Mutations in a minibinder against an ATPase AAA-type core domain-containing protein

The target is an ATPase AAA-type core domain-containing protein from Neoheterodontei.

Target sequence, possibly a single domain: MAALLYCLPLTSPWLQAEENGEQVRVNECLRLLKDDRTPLVIMGEQNCGKTVLLFQAGVAYANQDYHVTAISRSPLSRMPLSVHGMIRPEAAGMLQTLTFLYMSKVSDLVAYCATLHTKPVLPDVLIVDDLDFYFNQLTEPSVEAGSARLCALLVDAAHFIKQKSSLGVLMCACGNYNNAWRHVLGQFKFTLADITADEKENEKYSVHVQTQTDDVTVTYQVQTSAVMIKDVVFRRALSLNADMSVTNK

Starting binder sequence: MTIVEKVKERLKERAEEYPEYAEELKGIYENPSKVELLIFALGYEEGLTDEEVIDKIADKAVEIAKAAV

Predicted complex (target, then binder):
């Protein structure tokens, strides 16, 4: 859950501008959610910006001296979009804290998770882009059985990291093309961050996350050269308790 | 060519221009993770072409290589 808030460029001058209230809301969210390390999956269609948001969070963690490992199917083919207001971190320092691993086969991802306990240096943050790419390679008799096995390995890897380090964050991006994946991810207690398109404005999207305690919506627009963060809204579940107490329905 | 391959080739060109830093630059361009990190860290600036951004990335890699010597 807190990992989604790292999709915002926390050091951006735009977010820290006094005439813009967004930084106040972001800081409030971070303060209230800083201990929430529930695995996060960003669910959405192709080209909705989920990879950009995911890797922006990776850069934000690395900029705070956390060790980040980002797993993707292949190196970038095109220049990535920038996130609006992103401050450029010190690249030399990040060479030590952010590592990209490229795995074209699900068997490589499984092996990484299964051998993580043997590694001398562990990440604080584990990122898996295009989880649907790996789900599609599974050979189990049912989608549910295969997806569950991979999710169990990912969650076990995150749990092991948390036992050995101070953080243990797991973040994934996944296509929303198979409802079985969504159901299995939910069964493994992933917080689902759902991307929906705005019906009236082209290339405008909202990422929505609801947990038992919190409701977060990030609205953004995908432009030719950038992802523009338009709004961040945070609500605590105290309004849900107030609704229950009203019972007037 | 992928953007990672384009950056790699530009760094090879910088290694020819700056032979005194060629080994440090090679340590960068032979590692796709370091190349991709530079792309994300330095990123795209509004109003720049891909070629202009690639040149900025290459110039930063030279700065990093100089600091390592």
């Amino acid at each position: 859950m807190a990992a989604l808030l790292y999709c915002l460029p926390l050091t951006s001058p735009w977010l820290q501008a006094e005439e813009n209230g967004e930084q106040v809301r972001v800081n409030e969210c971070l303060r209230l959610l800083k201990d929430d390390r529930t695995p996060l999956v960003i669910m959405g269609e192709q080209n909705c910006g989920k990879t950009v948001l995911l890797f922006q969070a990776g850069v934000a963690y690395a900029n705070q001296d956390y060790h980040v490992t980002a797993i993707s199917r292949s190196p970038l083919s095109r220049m990535p979009l920038s996130v609006h207001g992103m401050i450029r971190p010190e690249a030399a320092g990040m060479l030590q804290t952010l590592t990209f691993l490229y795995m074209s086969k699900v068997s490589d991802l499984v092996a990484y998770c299964a051998t993580l306990h043997t590694k001398p240096v562990l990440p604080d943050v584990l990122i898996v882009d295009d989880l649907d790419f790996y789900f599609n390679q599974l050979t189990e008799p049912s989608v549910e059985a295969g997806s569950a096995r991979l999710c169990a390995l990912l969650v076990d890897a995150a749990h092991f990291i948390k036992q050995k380090s101070s953080l243990g964050v797991l973040m994934c991006a996944c296509g929303n093309y198979n409802n079985a994946w969504r159901h299995v991810l939910g069964q493994f207690k992933f917080t689902l961050a759902d991307i929906t398109a705005d019906e009236k404005e082209n290339e405008k999207y909202s990422v929505h996350v609801q947990t038992q305690t919190d409701d977060v919506t990030v609205t953004y627009q995908v432009q030719t050269s950038a992802v523009m963060i338009k709004d961040v809204v945070f609500r605590r579940a105290l309004s849900l308790n107030a609704d229950m107490s009203v019972t007037n329905k | 060519m992928t953007i990672v391959e384009k950056v790699k080739e530009r760094l090879k060109e910088r290694a020819e221009e700056y032979p005194e830093y060629a080994e440090e630059l090679k340590g960068i361009y032979e590692n796709p993770s370091k190349v991709e990190l530079l792309i994300f860290a330095l990123g795209y600036e509004e109003g720049l072409t891909d070629e202009e951004v690639i040149d900025k990335i290459a110039d930063k890699a030279v700065e990093i290589a100089k600091a390592a010597v």

All structures and outcomes described here are computational predictions, assessed at the binding interface, and none is measured.

1. E36Y is predicted to destabilize the complex relative to the starting design. Binder E36, in helix 3, hydrogen-bonds to the backbone of target L76 and to target Y102, and lies against both residues and target F100. The tyrosine variant cannot be placed reliably, so its contacts are unknown. A bulky ring probably cannot reproduce the links made by the carboxylate. The starting sequence remains the working design.

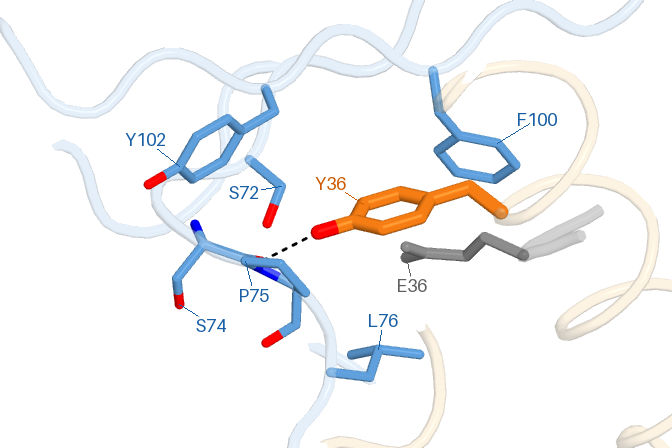
E36Y, with the old side chain in gray, the new one in orange and target residues, including L76, F100 and Y102, in blue. These views use one predicted model apiece and draw its polar contacts as dashes; the discussion ignores those that don't recur across predictions.

2. V53L leaves the modelled interaction essentially unchanged. This helix 4 position of the binder touches target M79 with either side chain. The extra carbon of leucine finds no new partner, and V53 is kept.

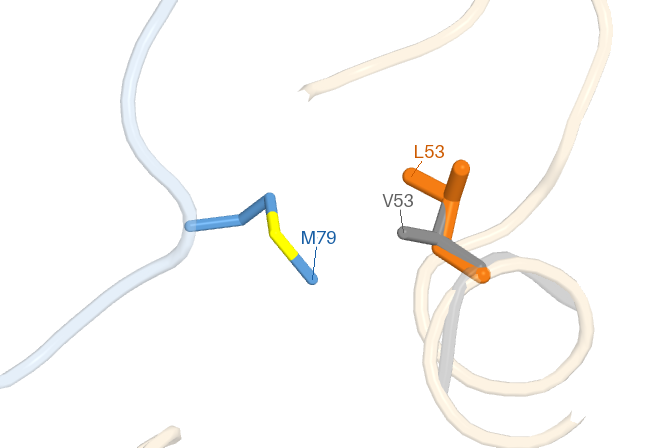
V53L beside target M79.

3. I3T+E36I is predicted to bind far worse. Binder I3, in helix 1, rests along target loop residues L76 to M79 and forms a main-chain hydrogen bond with target S77. The variant has no dependable pose. Threonine offers that loop less nonpolar surface, and an isoleucine side chain cannot make the hydrogen bonds of binder E36, but their shares of the loss cannot be separated. Neither mutation is retained.

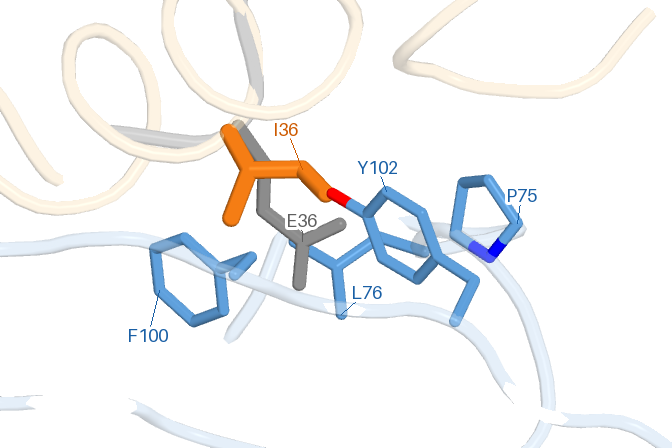
E36I laid onto the earlier design's pose, with target P75, L76, F100 and Y102.

4. With S33T+L37M, the modelled interaction gets weaker. In binder helix 3, S33 hydrogen-bonds to the backbone of target strand residue F100, while L37 meets target M94, L95 and L98. Both mutations are conservative, yet the binder's placement becomes uncertain, so the contacts cannot show which is responsible. The working design stands.

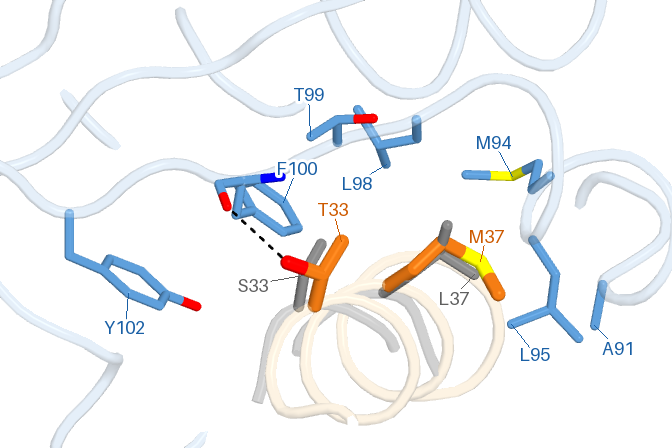
S33T+L37M with target M94, L95, L98 and F100.

5. I3T+V4S is far inferior by the score. Binder I3 and V4 together cover the target loop from P75 to M79, with V4 against target P75 and L76. No trustworthy pose emerges for the variant. Two smaller, polar side chains plausibly give up much of this hydrophobic contact, although neither is tested alone. The pair is discarded.

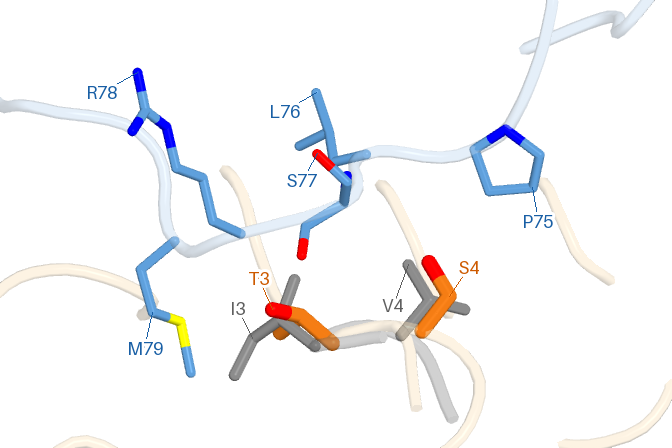
I3T+V4S with target residues P75 to M79.

6. S33D is predicted to destabilize the complex severely. Binder S33 sits close against target F100 and bonds to its backbone. The aspartate variant's contacts cannot be read with confidence. One possible explanation is that a carboxylate, which cannot donate a hydrogen bond as a hydroxyl can, is costly to strip of water beside this strand. The binder keeps S33.

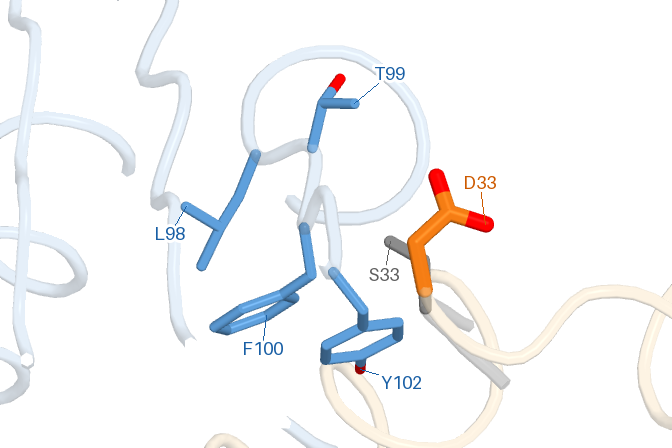
S33D with target L98, T99, F100 and Y102.

7. I3R makes the modelled interaction much weaker. It replaces the binder's compact hydrophobe on target L76 to M79 with a long, charged side chain, and no reliable arrangement of the complex results. Together with designs 3 and 5, this suggests that position 3 needs nonpolar packing, which may also hold its backbone in place against target S77. I3 stays.

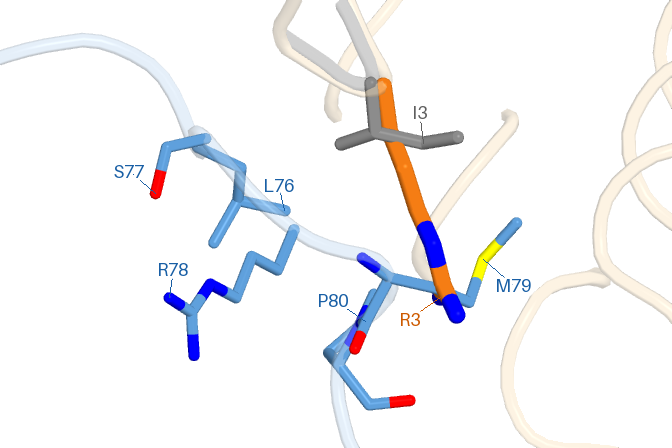
I3R laid onto the earlier design's pose, with target residues L76 to P80.

8. F40W is predicted to bind far better. Binder F40, in helix 3, occupies a hydrophobic site formed by target F55, L76, P80 and F100. Tryptophan keeps all of these partners and also reaches T51 and V52 on a target helix. The larger indole ring appears to fill the site more completely, burying surface that phenylalanine does not reach. The F40W variant becomes the working design.

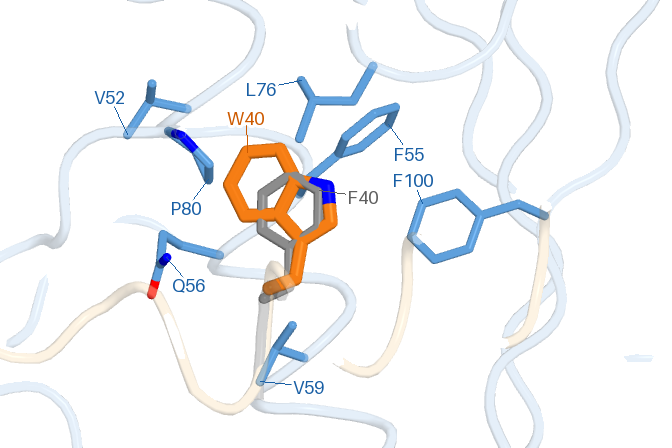
F40W with target V52, F55, L76, P80 and F100.

9. Y44P+V53K is superior by the score. In the working design, binder loop residue Y44 contacts target S82, and proline keeps this contact while adding target P80. Binder K53 lies on target M79 as valine does, presumably through the nonpolar part of its side chain. Elsewhere, binder E46 gains contact with target A226, and binder K60 forms a salt bridge with target E90 and touches target A91. Proline may stiffen the loop in a favorable shape, but the gain cannot be assigned to either mutation. Both are carried forward.

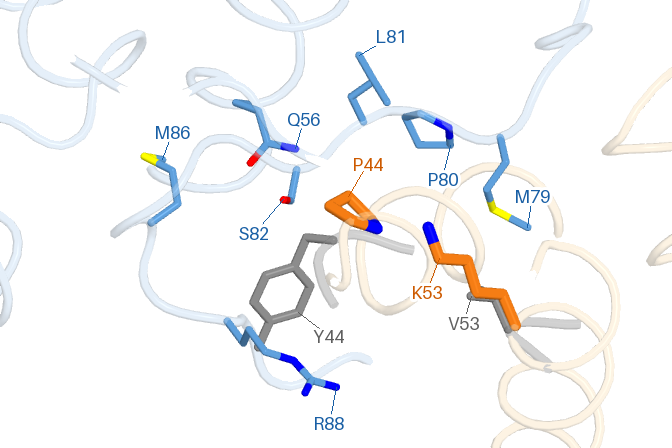
Y44P+V53K with target M79, P80, L81 and S82.

10. For E36H+A41S, predicted binding is much worse. Binder H36 still hydrogen-bonds to target Y102 but loses the bond to the target L76 backbone. Binder S41, further along helix 3, touches target A91 just as alanine does. Nearby packing also shifts: binder W40 loses target V52 and L76, and binder P44 loses target P80. New contacts from binder I39 and I64 apparently do not compensate. The missing bond and the disturbed tryptophan are likely causes, though this design does not separate the mutations. Both are dropped.

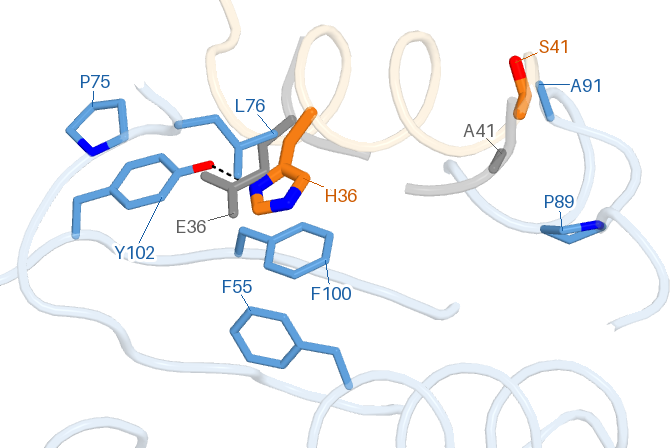
E36H+A41S with target L76, A91, F100 and Y102.

11. The modelled interaction weakens with E36D. Aspartate preserves the charge and the hydrogen bonds to the target L76 backbone and target Y102. Its packing differs, however: it keeps target F100 and gains P75, but no longer lies against L76 or Y102. Binder I39 picks up target L76. The extra methylene of glutamate seems to let it bond and pack well at once, and E36 is retained.

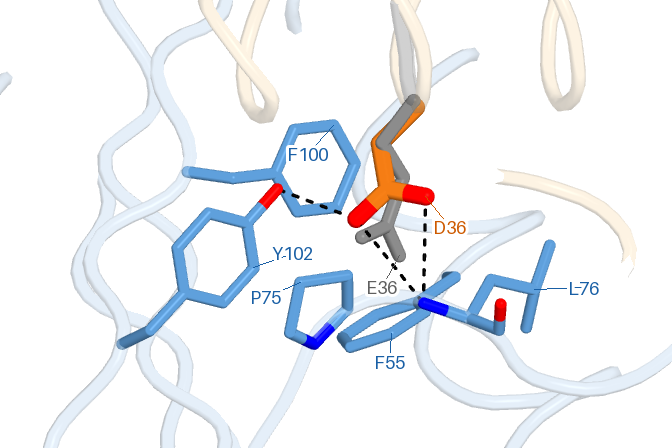
E36D with target P75, L76, F100 and Y102.

12. K60E is about level with the working design by the score. Binder K60, in helix 4, pairs with target E90 and rests on target A91, whereas glutamate only grazes target A91 and A92. Since even a charge reversal is tolerated, the salt bridge probably contributes little, as is common for ion pairs exposed to water. The mutation is not adopted.

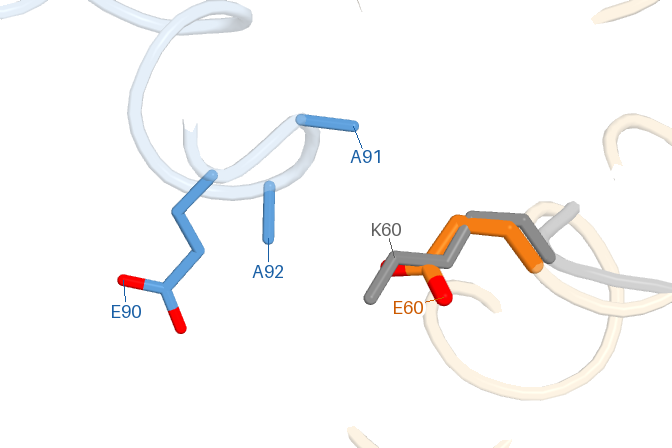
K60E with target E90, A91 and A92.

13. L37T is predicted to stabilize the complex. Although smaller than leucine, binder T37 maintains the contacts with target M94, L95 and L98, and it adds a hydrogen bond to the target L98 backbone. Neighboring binder L38 comes into contact with target L95, while binder E46 loses a hydrogen bond to target H84. Threonine probably suits this spot because its methyl group can serve the hydrophobic patch while its hydroxyl satisfies a backbone group. L37T joins the working design.

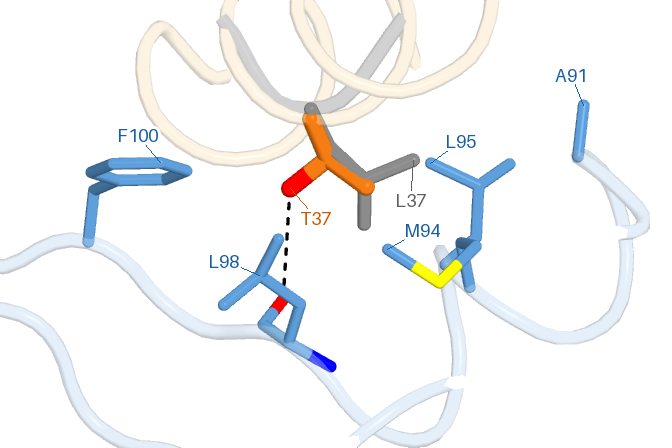
L37T with target M94, L95 and L98.

14. E36H, now on its own, is far inferior by the score. As in design 10, histidine keeps the hydrogen bond to target Y102 and forfeits the one to the target L76 backbone, and binder W40 again loses target V52. In addition, the backbone of binder P32 no longer bonds to target Y102, and binder D50 leaves target M79. Histidine thus produces a large predicted loss without A41S, perhaps because its rigid ring also displaces the surrounding interface. The working design is unchanged.

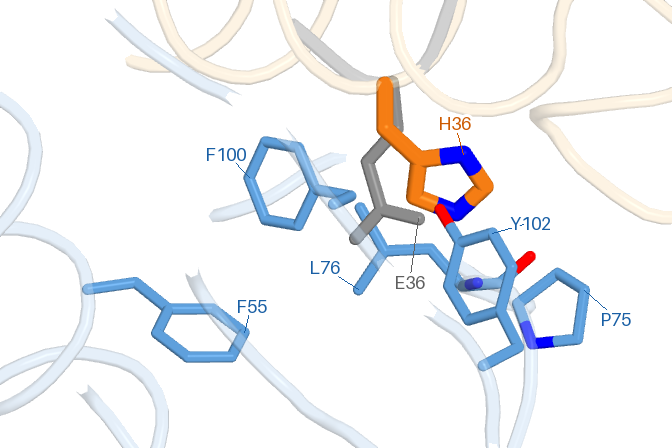
E36H with target F55, P75, L76, F100 and Y102.

15. L42I has no appreciable effect on predicted binding. Either isomer at this helix 3 position of the binder contacts target A91. The backbone of binder A41 gains a hydrogen bond to target R88, and binder E46 bonds to and touches target H84. These added contacts bring no evident benefit, and L42 is kept.

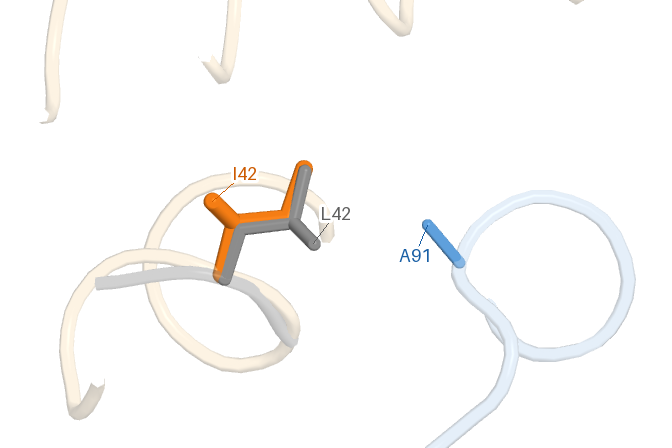
L42I beside target A91.

16. E36W+D50V is predicted to destabilize the complex greatly. Binder W36 spreads over target S72, P75, F100 and Y102 but makes neither of glutamate's hydrogen bonds. In binder helix 4, V50 only brushes target M79, against which D50 packs. As with E36H, the bond from binder P32 to target Y102 and the contact of binder W40 with target V52 disappear. That resemblance points to position 36, although D50V may contribute. Neither mutation is kept.

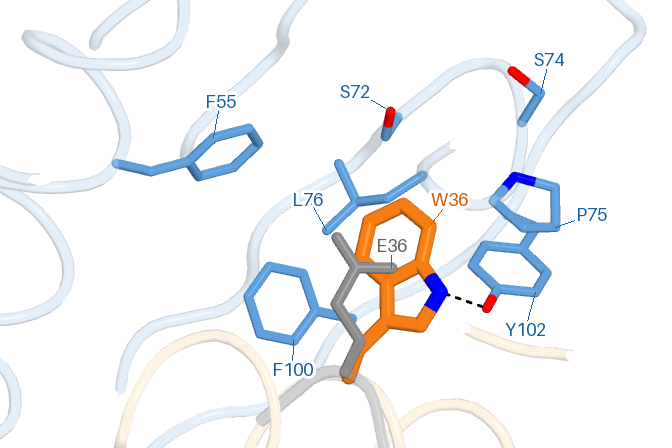
E36W with target S72, P75, F100 and Y102.

The best design overall is design 13, which carries L37T+F40W+Y44P+V53K. It is predicted to bind far better than the starting design, and its interface is modelled with confidence.

Final binder sequence: MTIVEKVKERLKERAEEYPEYAEELKGIYENPSKVETLIWALGPEEGLTDEEKIDKIADKAVEIAKAAV

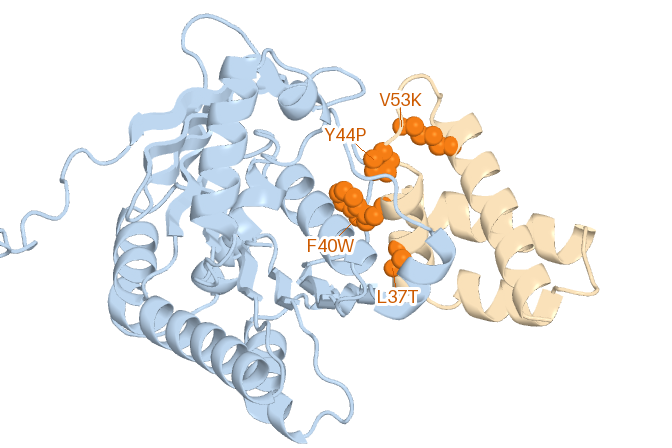
The whole final complex, with the target in pale blue, the binder in pale orange and the side chains that differ from the start as orange spheres.

The predictions favor a binder whose helix 3 combines hydrophobic packing with hydrogen bonds to the target backbone. Binder position 40 does best with a large aromatic side chain, since tryptophan spans target T51, V52, F55, L76, P80 and F100. Position 36 favors glutamate, which links the target L76 backbone to target Y102, and every design that replaces it is predicted to bind worse, even with aspartate. Serine at binder position 33 and threonine at 37 bond to the backbone of target F100 and L98, respectively. In helix 1, the predictions favor nonpolar I3 and V4 against the target loop from P75 to M79. Binder P44 and K53 are supported only as a pair.

The changes to avoid are ring-bearing or shorter side chains at binder position 36, aspartate at 33 and arginine at 3. Small polar residues at 3 and 4, and the combination S33T+L37M, are also disfavored, though only paired mutations test them. Exchanging similar hydrophobes at binder positions 42 and 53, or reversing the charge at 60, makes little predicted difference.